How can an antibody cover exposed hydrophobic side chains without cutting the neighbouring amides and charges off from water and leaving them unpaired? That is the problem posed by this site on an Immunity protein 35 domain-containing protein from Pseudomonadota. All structures and binding effects here are computed, and none is measured.

Target sequence: MLTYNQALKLAETWCHVLCGDGVEIVINKVIKKPYGWIFFYQNSTFLTSDDYQHALIGNAPIIIDRINGEIRVTGTSKSLSEYLTDYEATIPKARLDLSLPNEP

Starting antibody Fv: VH: DVQLKQSGSSLVQPSQSLSVTCTVSGFPSTDDWSHWVRQSPGKGLEWLGVIWFDGKATYNAAFISRLSITKDNSKSQVFFKMNSLQARDTAIYYCAREVELSDGIFAMAYWGQGTSVTVSS VL: DIQVTQTPSSLSASLGGKVTITCKTSQDVRYFLAWYQHKPGKGPRLLIHYTRILQPGIPSRFSGSGSGRDYSFSISNLEPEDIATYYCLQSYTTDTFGGGTKLEIK

This is the structural model for those sequences.
């Protein structure tokens, strides 16, 4: 199973590759679940430019599976809680009953 | 239109407990964070802790042994309890709601009116 | 824990003037820094989040900047309503307020 530090590195790599340079993980908003972690992220590139209208809009938090590191992108059409409810419906109950991942 | 209303001021004797209720209205109770912050005389704003939308609470390490933050989503209420108060705990206690203001950017944008707490010496 | 040193602790300035307040953090907070205004009898008011993003309804005479461990907040064209105590807040790993700056207008 992944550690928090491994999951964080995976999330940072995902952001760099798919969202570009200057994307930051919102470290103090990482949600821990029995099945893994949810990461929020923000693009800091607009902080060095005057173009606030082109800030990263509509990004969606990602779920990283604790066991295999699978990445699932949520969405922007409903609340995060609704996305998590839908995802959790696909997870075996035994996995939902696991203890939370340890702190780094 | 979001409003946070706190329970009223109190006078507390040393070593007693403080309880404050924060009621949220005009806001969907989903993906948010409820913080507690105090302002004491001679010391500015001090962050005390947060409860997450899923009920997990995290506390300032200096207070963790005597703080408890809980919530009742059905009543849109957050409960703050602090034990073993001393004179130095005299302060105005605030609840604050942190929301996602834009994608990936969070801040404590909504604040209660404050609850004045005096601990007799 | 991330420590935040806010300077100065107090300021006195003239109407129409400009003031600058700084916050230094013990480690890089990666732009996760906000500025608050606090007046007696009211809850704190969010002015600026994520280093420089103004809240809706906040006048453009308020500004923020910085990166890494060094962040600044300025008020230009000072008005009587600006009499308050101002705080920064870092939110990178935990939440830590600066010590505050009491602004008086003479």
């Amino acid at each position: 199973m992944l550690t928090y530090n491994q999951a964080l590195k995976l999330a940072e790599t995902w952001c760099h590759v798919l969202c570009g340079d200057g994307v930051e993980i919102v470290i103090n908003k990482v949600i821990k679940k029995p099945y893994g972690w949810i990461f929020f992220y923000q693009n800091s590139t607009f902080l060095t430019s005057d173009d606030y209208q082109h800030a990263l809009i509509g990004n969606a938090p990602i779920i990283i599976d604790r066991i295999n590191g699978e990445i699932r992108v949520t969405g922007t059409s409903k609340s995060l809680s609704e996305y998590l409810t839908d995802y959790e419906a696909t997870i075996p109950k035994a996995r939902l009953d696991l203890s939370l991942p340890n702190e780094p | 239109d979001v409003q946070l209303k706190q329970s009223g001021s109190s006078l507390v004797q040393p070593s007693q407990s403080l309880s404050v209720t924060c009621t949220v209205s005009g806001f969907p109770s989903t993906d948010d964070w409820s913080h507690w912050v105090r302002q004491s005389p001679g010391k500015g704003l001090e962050w005390l802790g947060v409860i997450w939308f899923d009920g997990k609470a995290t506390y300032n390490a200096a207070f963790i042994s005597r703080l408890s933050i809980t919530k009742d989503n059905s009543k849109s209420q957050v409960f703050f309890k602090m034990n073993s108060l001393q004179a130095r705990d005299t302060a105005i206690y605030y609840c604050a709601r942190e929301v996602e203001l834009s994608d990936g950017i969070f801040a404590m944008a909504y604040w209660g009116q404050g609850t004045s707490v005096t601990v007799s010496s | 824990d991330i420590q935040v040193t806010q300077t100065p602790s107090s300021l006195s300035a003239s109407l129409g003037g400009k003031v600058t307040i700084t916050c230094k953090t013990s480690q890089d907070v990666r732009y996760f820094l906000a500025w608050y205004q606090h007046k007696p009898g009211k809850g704190p008011r969010l002015l600026i989040h994520y280093t420089r993003i103004l809240q809706p309804g906040i006048p453009s005479r308020f500004s923020g900047s910085g990166s890494g461990r060094d962040y600044s907040f300025s008020i230009s064209n000072l008005e009587p309503e600006d009499i308050a105590t101002y705080y920064c807040l870092q939110s990178y790993t935990t939440d830590t307020f600066g010590g505050g700056t009491k602004l008086e207008i003479k």

Numbering runs sequentially along each chain, and binder residues are marked heavy or light. Each variant is made from and compared with the reference, the best design so far.

## Variant 1

Should heavy E98K be considered a gain-of-binding variant?

Result: No, predicted binding falls sharply. Heavy E98, in CDR-H3, forms a salt bridge with target K29, and the variant has no reliable pose. Lysine would face a like charge, so repulsion is the likely cause.

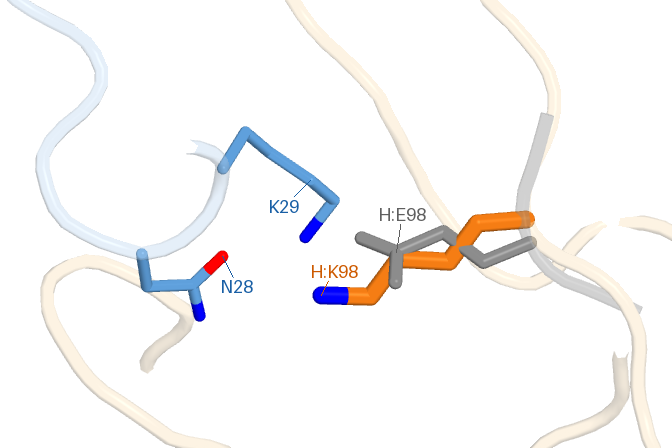
Heavy E98K overlaid on the reference pose near target N28 and K29, with the old side chain gray, the new one orange and target residues blue. Here and below, any dashes link polar atoms that lie close in one sampled model; the discussion ignores those that don't recur across predictions.

## Variant 2

What does heavy D103L with light R30Q, Y50W and Y92L do to affinity?

Result: It lowers predicted affinity. In the reference, heavy D103 hydrogen-bonds to target Q42 and N59, light R30 pairs with target E24, and light Y50 and Y92 cover target L47 and I27. Losing charges while reshaping both aromatic contacts may be too disruptive, but the pose is uncertain.

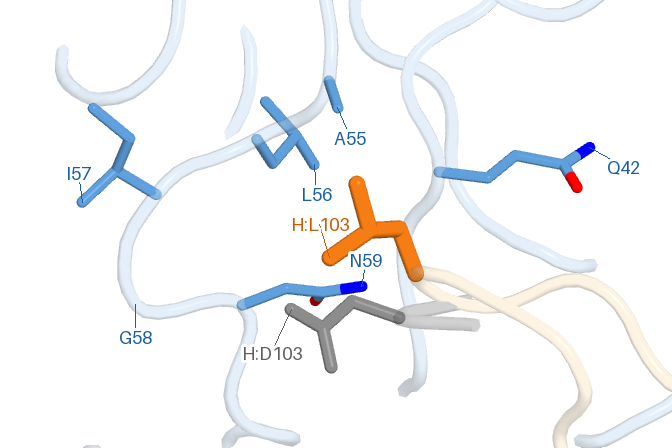
Heavy D103L near target Q42 and A55 through N59.

## Variant 3

Does heavy W52V and F106V with light I53K and T93Y strengthen the binder's hold?

Result: No, predicted binding gets much weaker. Heavy W52 and F106 both rest against target K29, light I53 meets target F46, and light T93 is peripheral. No trustworthy pose emerges. The valines probably leave gaps, and lysine would bring charge to a hydrophobic contact.

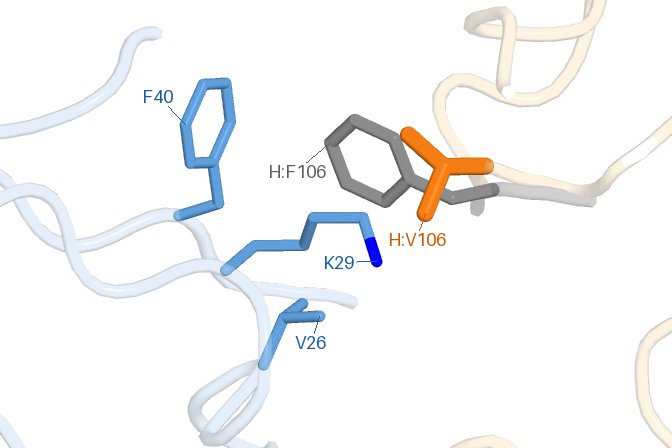
Heavy F106V overlaid on the reference pose near target V26, K29 and F40.

## Variant 4

Is light T94V one to keep, cut or treat with indifference?

Result: Cut; predicted binding worsens. Either residue only grazes target N28, while heavy F106 loses contact with target V26. Valine matches threonine's shape, so the hydroxyl may support CDR-L3, though the contacts do not establish this.

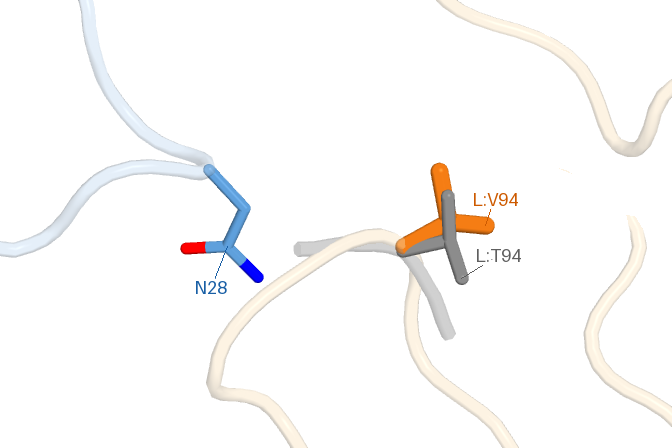
Light T94V beside target N28.

## Variant 5

How does heavy D31G with light Y31H and Y50D change affinity?

Result: It probably lowers it greatly, and the model finds no dependable pose. Glycine removes the carboxylate from heavy D31, which hydrogen-bonds to target L80 and S81. Both light tyrosines cover target S44 and L47, and smaller, more polar replacements likely suit that leucine poorly.

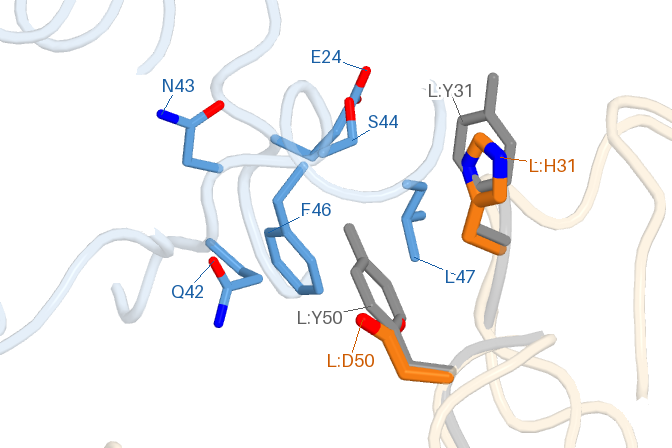
Light Y50D and Y31H overlaid on the reference pose near target E24, Q42, S44, F46 and L47.

## Variant 6

Should heavy S102F be considered a gain-of-binding variant?

Result: Yes, it is predicted to gain binding and becomes the reference. Neither residue at this CDR-H3 position touches the target steadily, so the benefit may be indirect. Light R52 gains a salt bridge to target D50, light F32 shifts from target E24 to N28, and light Y31 and Y50 leave target S44.

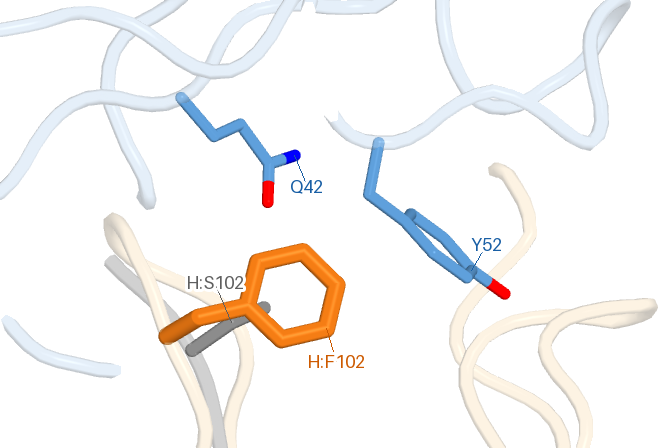
Heavy S102F near target Q42 and Y52.

## Variant 7

What does heavy G104N and I105T with light R30Y and F32Y do to affinity?

Result: It lowers predicted affinity substantially, leaving the pose unresolved. Heavy G104 lies close to target V26 and Q42, where asparagine may crowd the loop. Threonine would make the contact of heavy I105 with target F46 more polar. The light mutations alter residues facing target E24 through N28, so blame cannot be assigned.

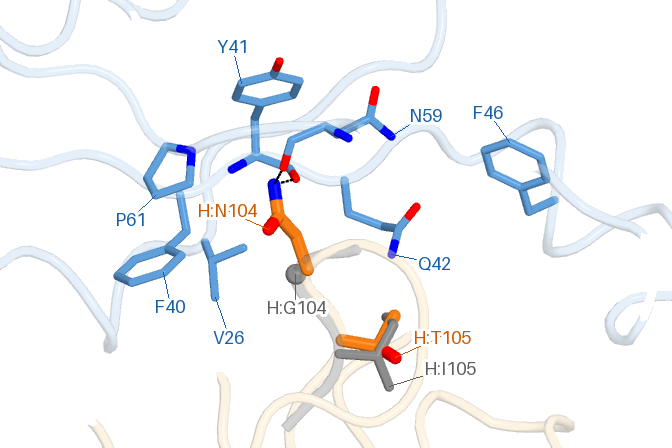
Heavy G104N and I105T near target V26, F40, Q42, F46 and N59.

## Variant 8

Does heavy F53H and E98S with light I53M and L54I strengthen the binder's hold?

Result: No, modelled binding is far weaker, with no credible pose. Serine cannot preserve the salt bridge from heavy E98 to target K29, and histidine is a more polar cover than heavy F53 for target I31 and L80. The light mutations, near target Y52, are milder but are not tested separately.

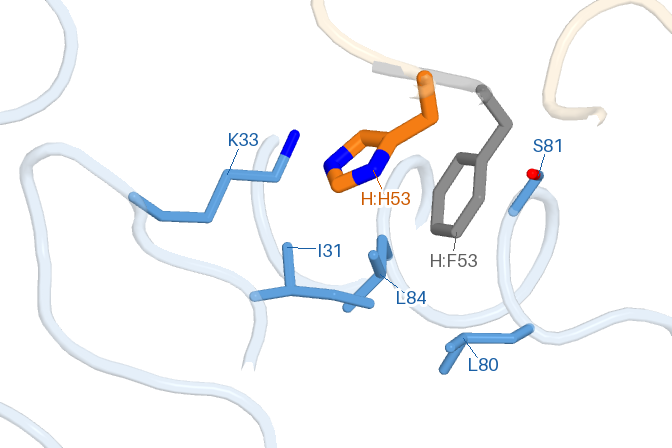
Heavy F53H overlaid on the reference pose near target I31, K33, L80, S81 and L84.

## Variant 9

Keep, cut or indifferent: heavy F53L, F102Y and D103H with light R52S?

Result: Cut; predicted binding worsens greatly. Serine cannot reproduce the reach of light R52, which binds the target backbone at F46 and L47 and pairs with D50. Heavy F53L shrinks the cover over target I31, and the other mutations alter the CDR-H3 tip near target N59. Without a reliable pose, these costs remain inferences.

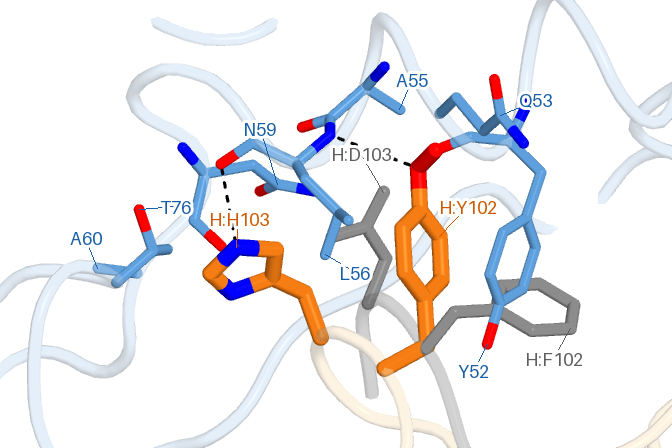
Heavy D103H and F102Y near target Y52, A55, L56 and N59.

## Variant 10

How does heavy S29Y, T30Q and G104L with light R52L change affinity?

Result: It probably lowers it. Heavy L104 reaches target F40 and N59, but its neighbours heavy I105 and F106 lose target F46 and V26, respectively. Light L52 still touches target L47 but gives up arginine's hydrogen bonds and salt bridge. Heavy Y29 and Q30 make no lasting contact. The added bulk apparently fails to repay the losses.

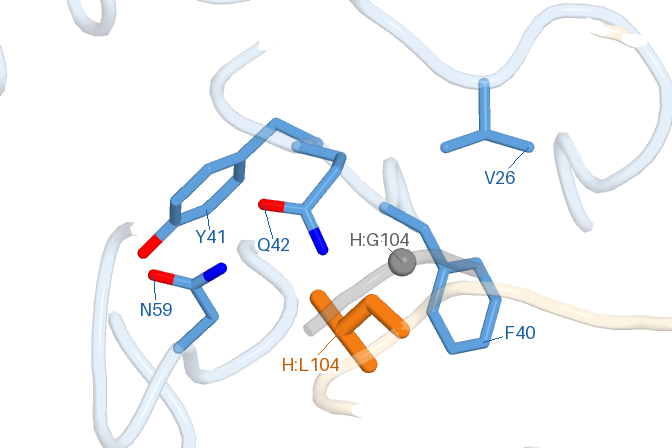
Heavy G104L near target V26, F40, Y41, Q42 and N59.

## Variant 11

Should heavy T30A and D103F with light S91T be considered a gain-of-binding variant?

Result: Yes, predicted binding improves, and this becomes the reference. Heavy 103 trades its contacts with target L56 and N59 for packing against I57 and G58 and a backbone hydrogen bond to Q42. Heavy F102 now reaches target A55, although light Y50 loses target Q42. The other mutations preserve their contacts, so better hydrophobic burial at the loop tip is a plausible but unisolated cause.

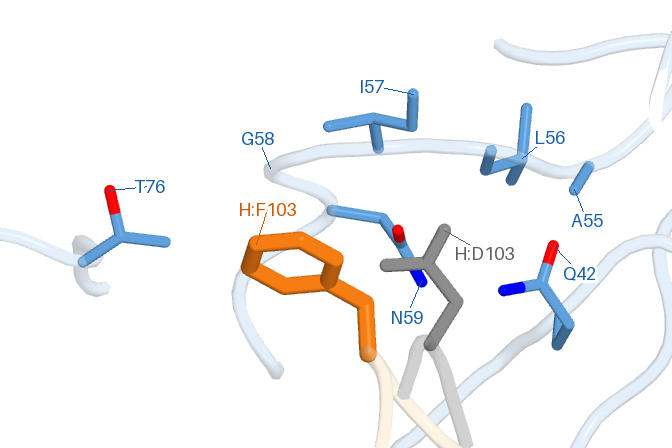
Heavy D103F near target Q42 and A55 through N59.

## Variant 12

What does heavy E100K, F102S and F103S with light R52K do to affinity?

Result: It lowers predicted affinity. The serines give up the phenylalanines' packing against target F46, A55, I57 and G58, and heavy 100 loosens from target F40. Light K52 retains the salt bridge to target D50 but loses arginine's hydrogen bonds to the target backbone, suggesting that charge is only part of arginine's job.

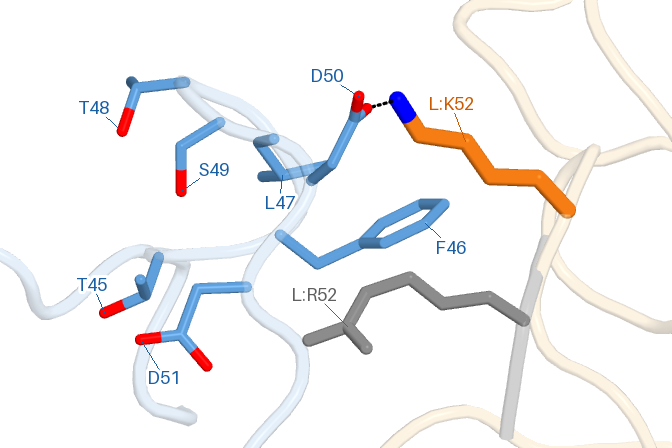
Light R52K beside target T45 through D51.

## Variant 13

Does heavy D54E and K56D with light T91V strengthen the binder's hold?

Result: No, predicted binding gets weaker. The longer heavy E54 gains a salt bridge to target K33 and a hydrogen bond to S81, and light V91 keeps its backbone bond to target N28. However, heavy 56 leaves target L100, heavy W52 leaves target K29 and V30, and heavy F53 leaves target I31. Lost CDR-H2 packing may outweigh the polar gains.

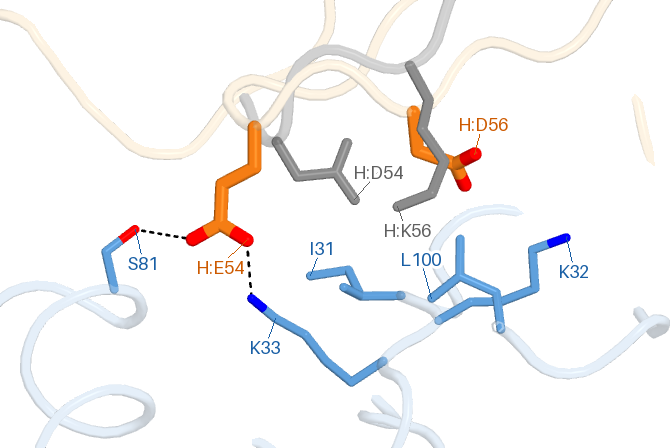
Heavy D54E and K56D near target I31, K32, K33, S81 and L100.

## Variant 14

Keep, cut or indifferent: heavy D54N, F102N and F103L with light F32I?

Result: Cut; predicted binding worsens markedly. Heavy N102 loses target F46 and A55, while heavy L103 slips from target I57 toward N59 and drops the Q42 hydrogen bond. Light I32 abandons target V26 through N28, and heavy N54 has no steady partner. Packing thins in several places at once, which likely explains the drop.

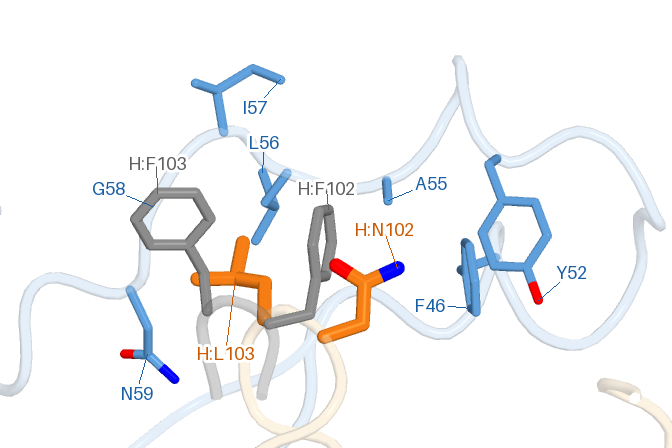
Heavy F103L and F102N near target F46, Y52 and A55 through N59.

## Variant 15

How does heavy W33D, F103P and I105L with light F32G change affinity?

Result: It probably raises it, and this becomes the reference. Heavy D33 replaces tryptophan's packing against target K29 with a salt bridge. Heavy P103 keeps target I57, hydrogen-bonds through its backbone to target Q42 and N59, and may stiffen the loop. Heavy L105 picks up target V26 as light G32 vacates it. Heavy D54 now pairs with target K33, while heavy W52 loses its packing. No single mutation can claim the gain.

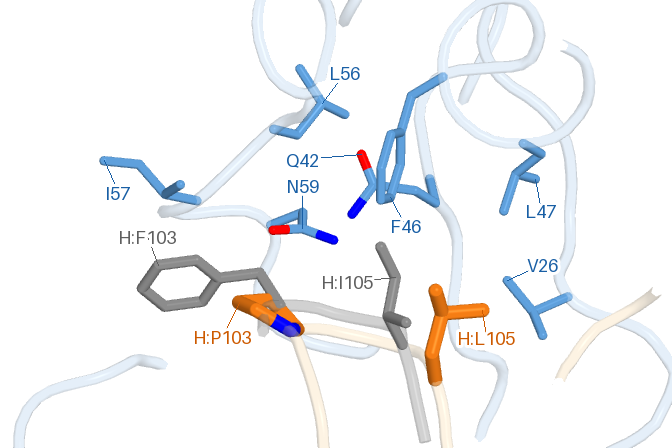
Heavy F103P and I105L near target V26, Q42, F46, L47, I57 and N59.

## Variant 16

Should heavy L105I with light R30Q, Y50R and I53V be considered a gain-of-binding variant?

Result: No, predicted binding drops steeply. Heavy I105 and light R50 both lose target V26, light V53 loses target F46 and L47, and light Q30 only brushes target I27. Hydrogen bonds from light L54 to target D50 and light T91 to target N28 also disappear. Even conservative swaps may uncover this hydrophobic patch.

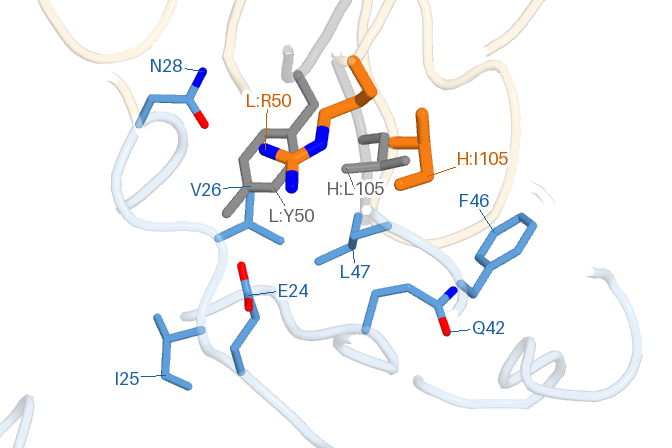
Light Y50R and heavy L105I near target E24, V26, N28, F46 and L47.

## What the target wants

Variant 15 is the best design, with a confidently modelled interface and much stronger predicted binding than the start. It carries heavy T30A, W33D, S102F, D103P and I105L, and light F32G and S91T.

Final sequence: VH: DVQLKQSGSSLVQPSQSLSVTCTVSGFPSADDDSHWVRQSPGKGLEWLGVIWFDGKATYNAAFISRLSITKDNSKSQVFFKMNSLQARDTAIYYCAREVELFPGLFAMAYWGQGTSVTVSS VL: DIQVTQTPSSLSASLGGKVTITCKTSQDVRYGLAWYQHKPGKGPRLLIHYTRILQPGIPSRFSGSGSGRDYSFSISNLEPEDIATYYCLQTYTTDTFGGGTKLEIK

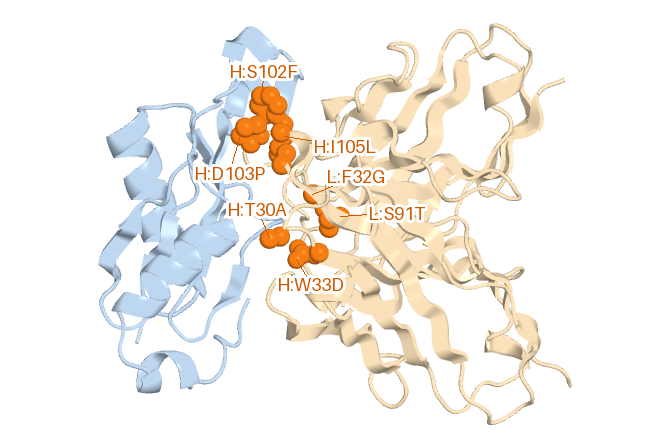
The final complex, with the target pale blue, the binder pale orange and side chains that differ from the start as orange spheres.

The predictions favor acids facing the target's lysines: heavy D33 and E98 at K29, and heavy D54 at K33. They favor close hydrophobic cover, with heavy F102, heavy L105, light Y50 and light I53 over the target's V26, F46 and L47 patch, heavy F106 on target F40, and heavy F53 on target I31 and L84.

Hydrogen bonds complete the modelled interface, from heavy D31 to target L80 and S81, heavy P103 to target Q42 and N59, light R52 to target T48, and light T91 to target N28. Heavy 103 seems to need a particular fit, since phenylalanine and proline appear in improved variants and leucine does not.

The clearest things to avoid, each tested alone, are lysine at heavy 98 and valine at light 94. With less certainty, because those mutations come in groups, the predictions also disfavor enlarging heavy G104, replacing light Y50 or R52, and putting small polar residues at heavy 102.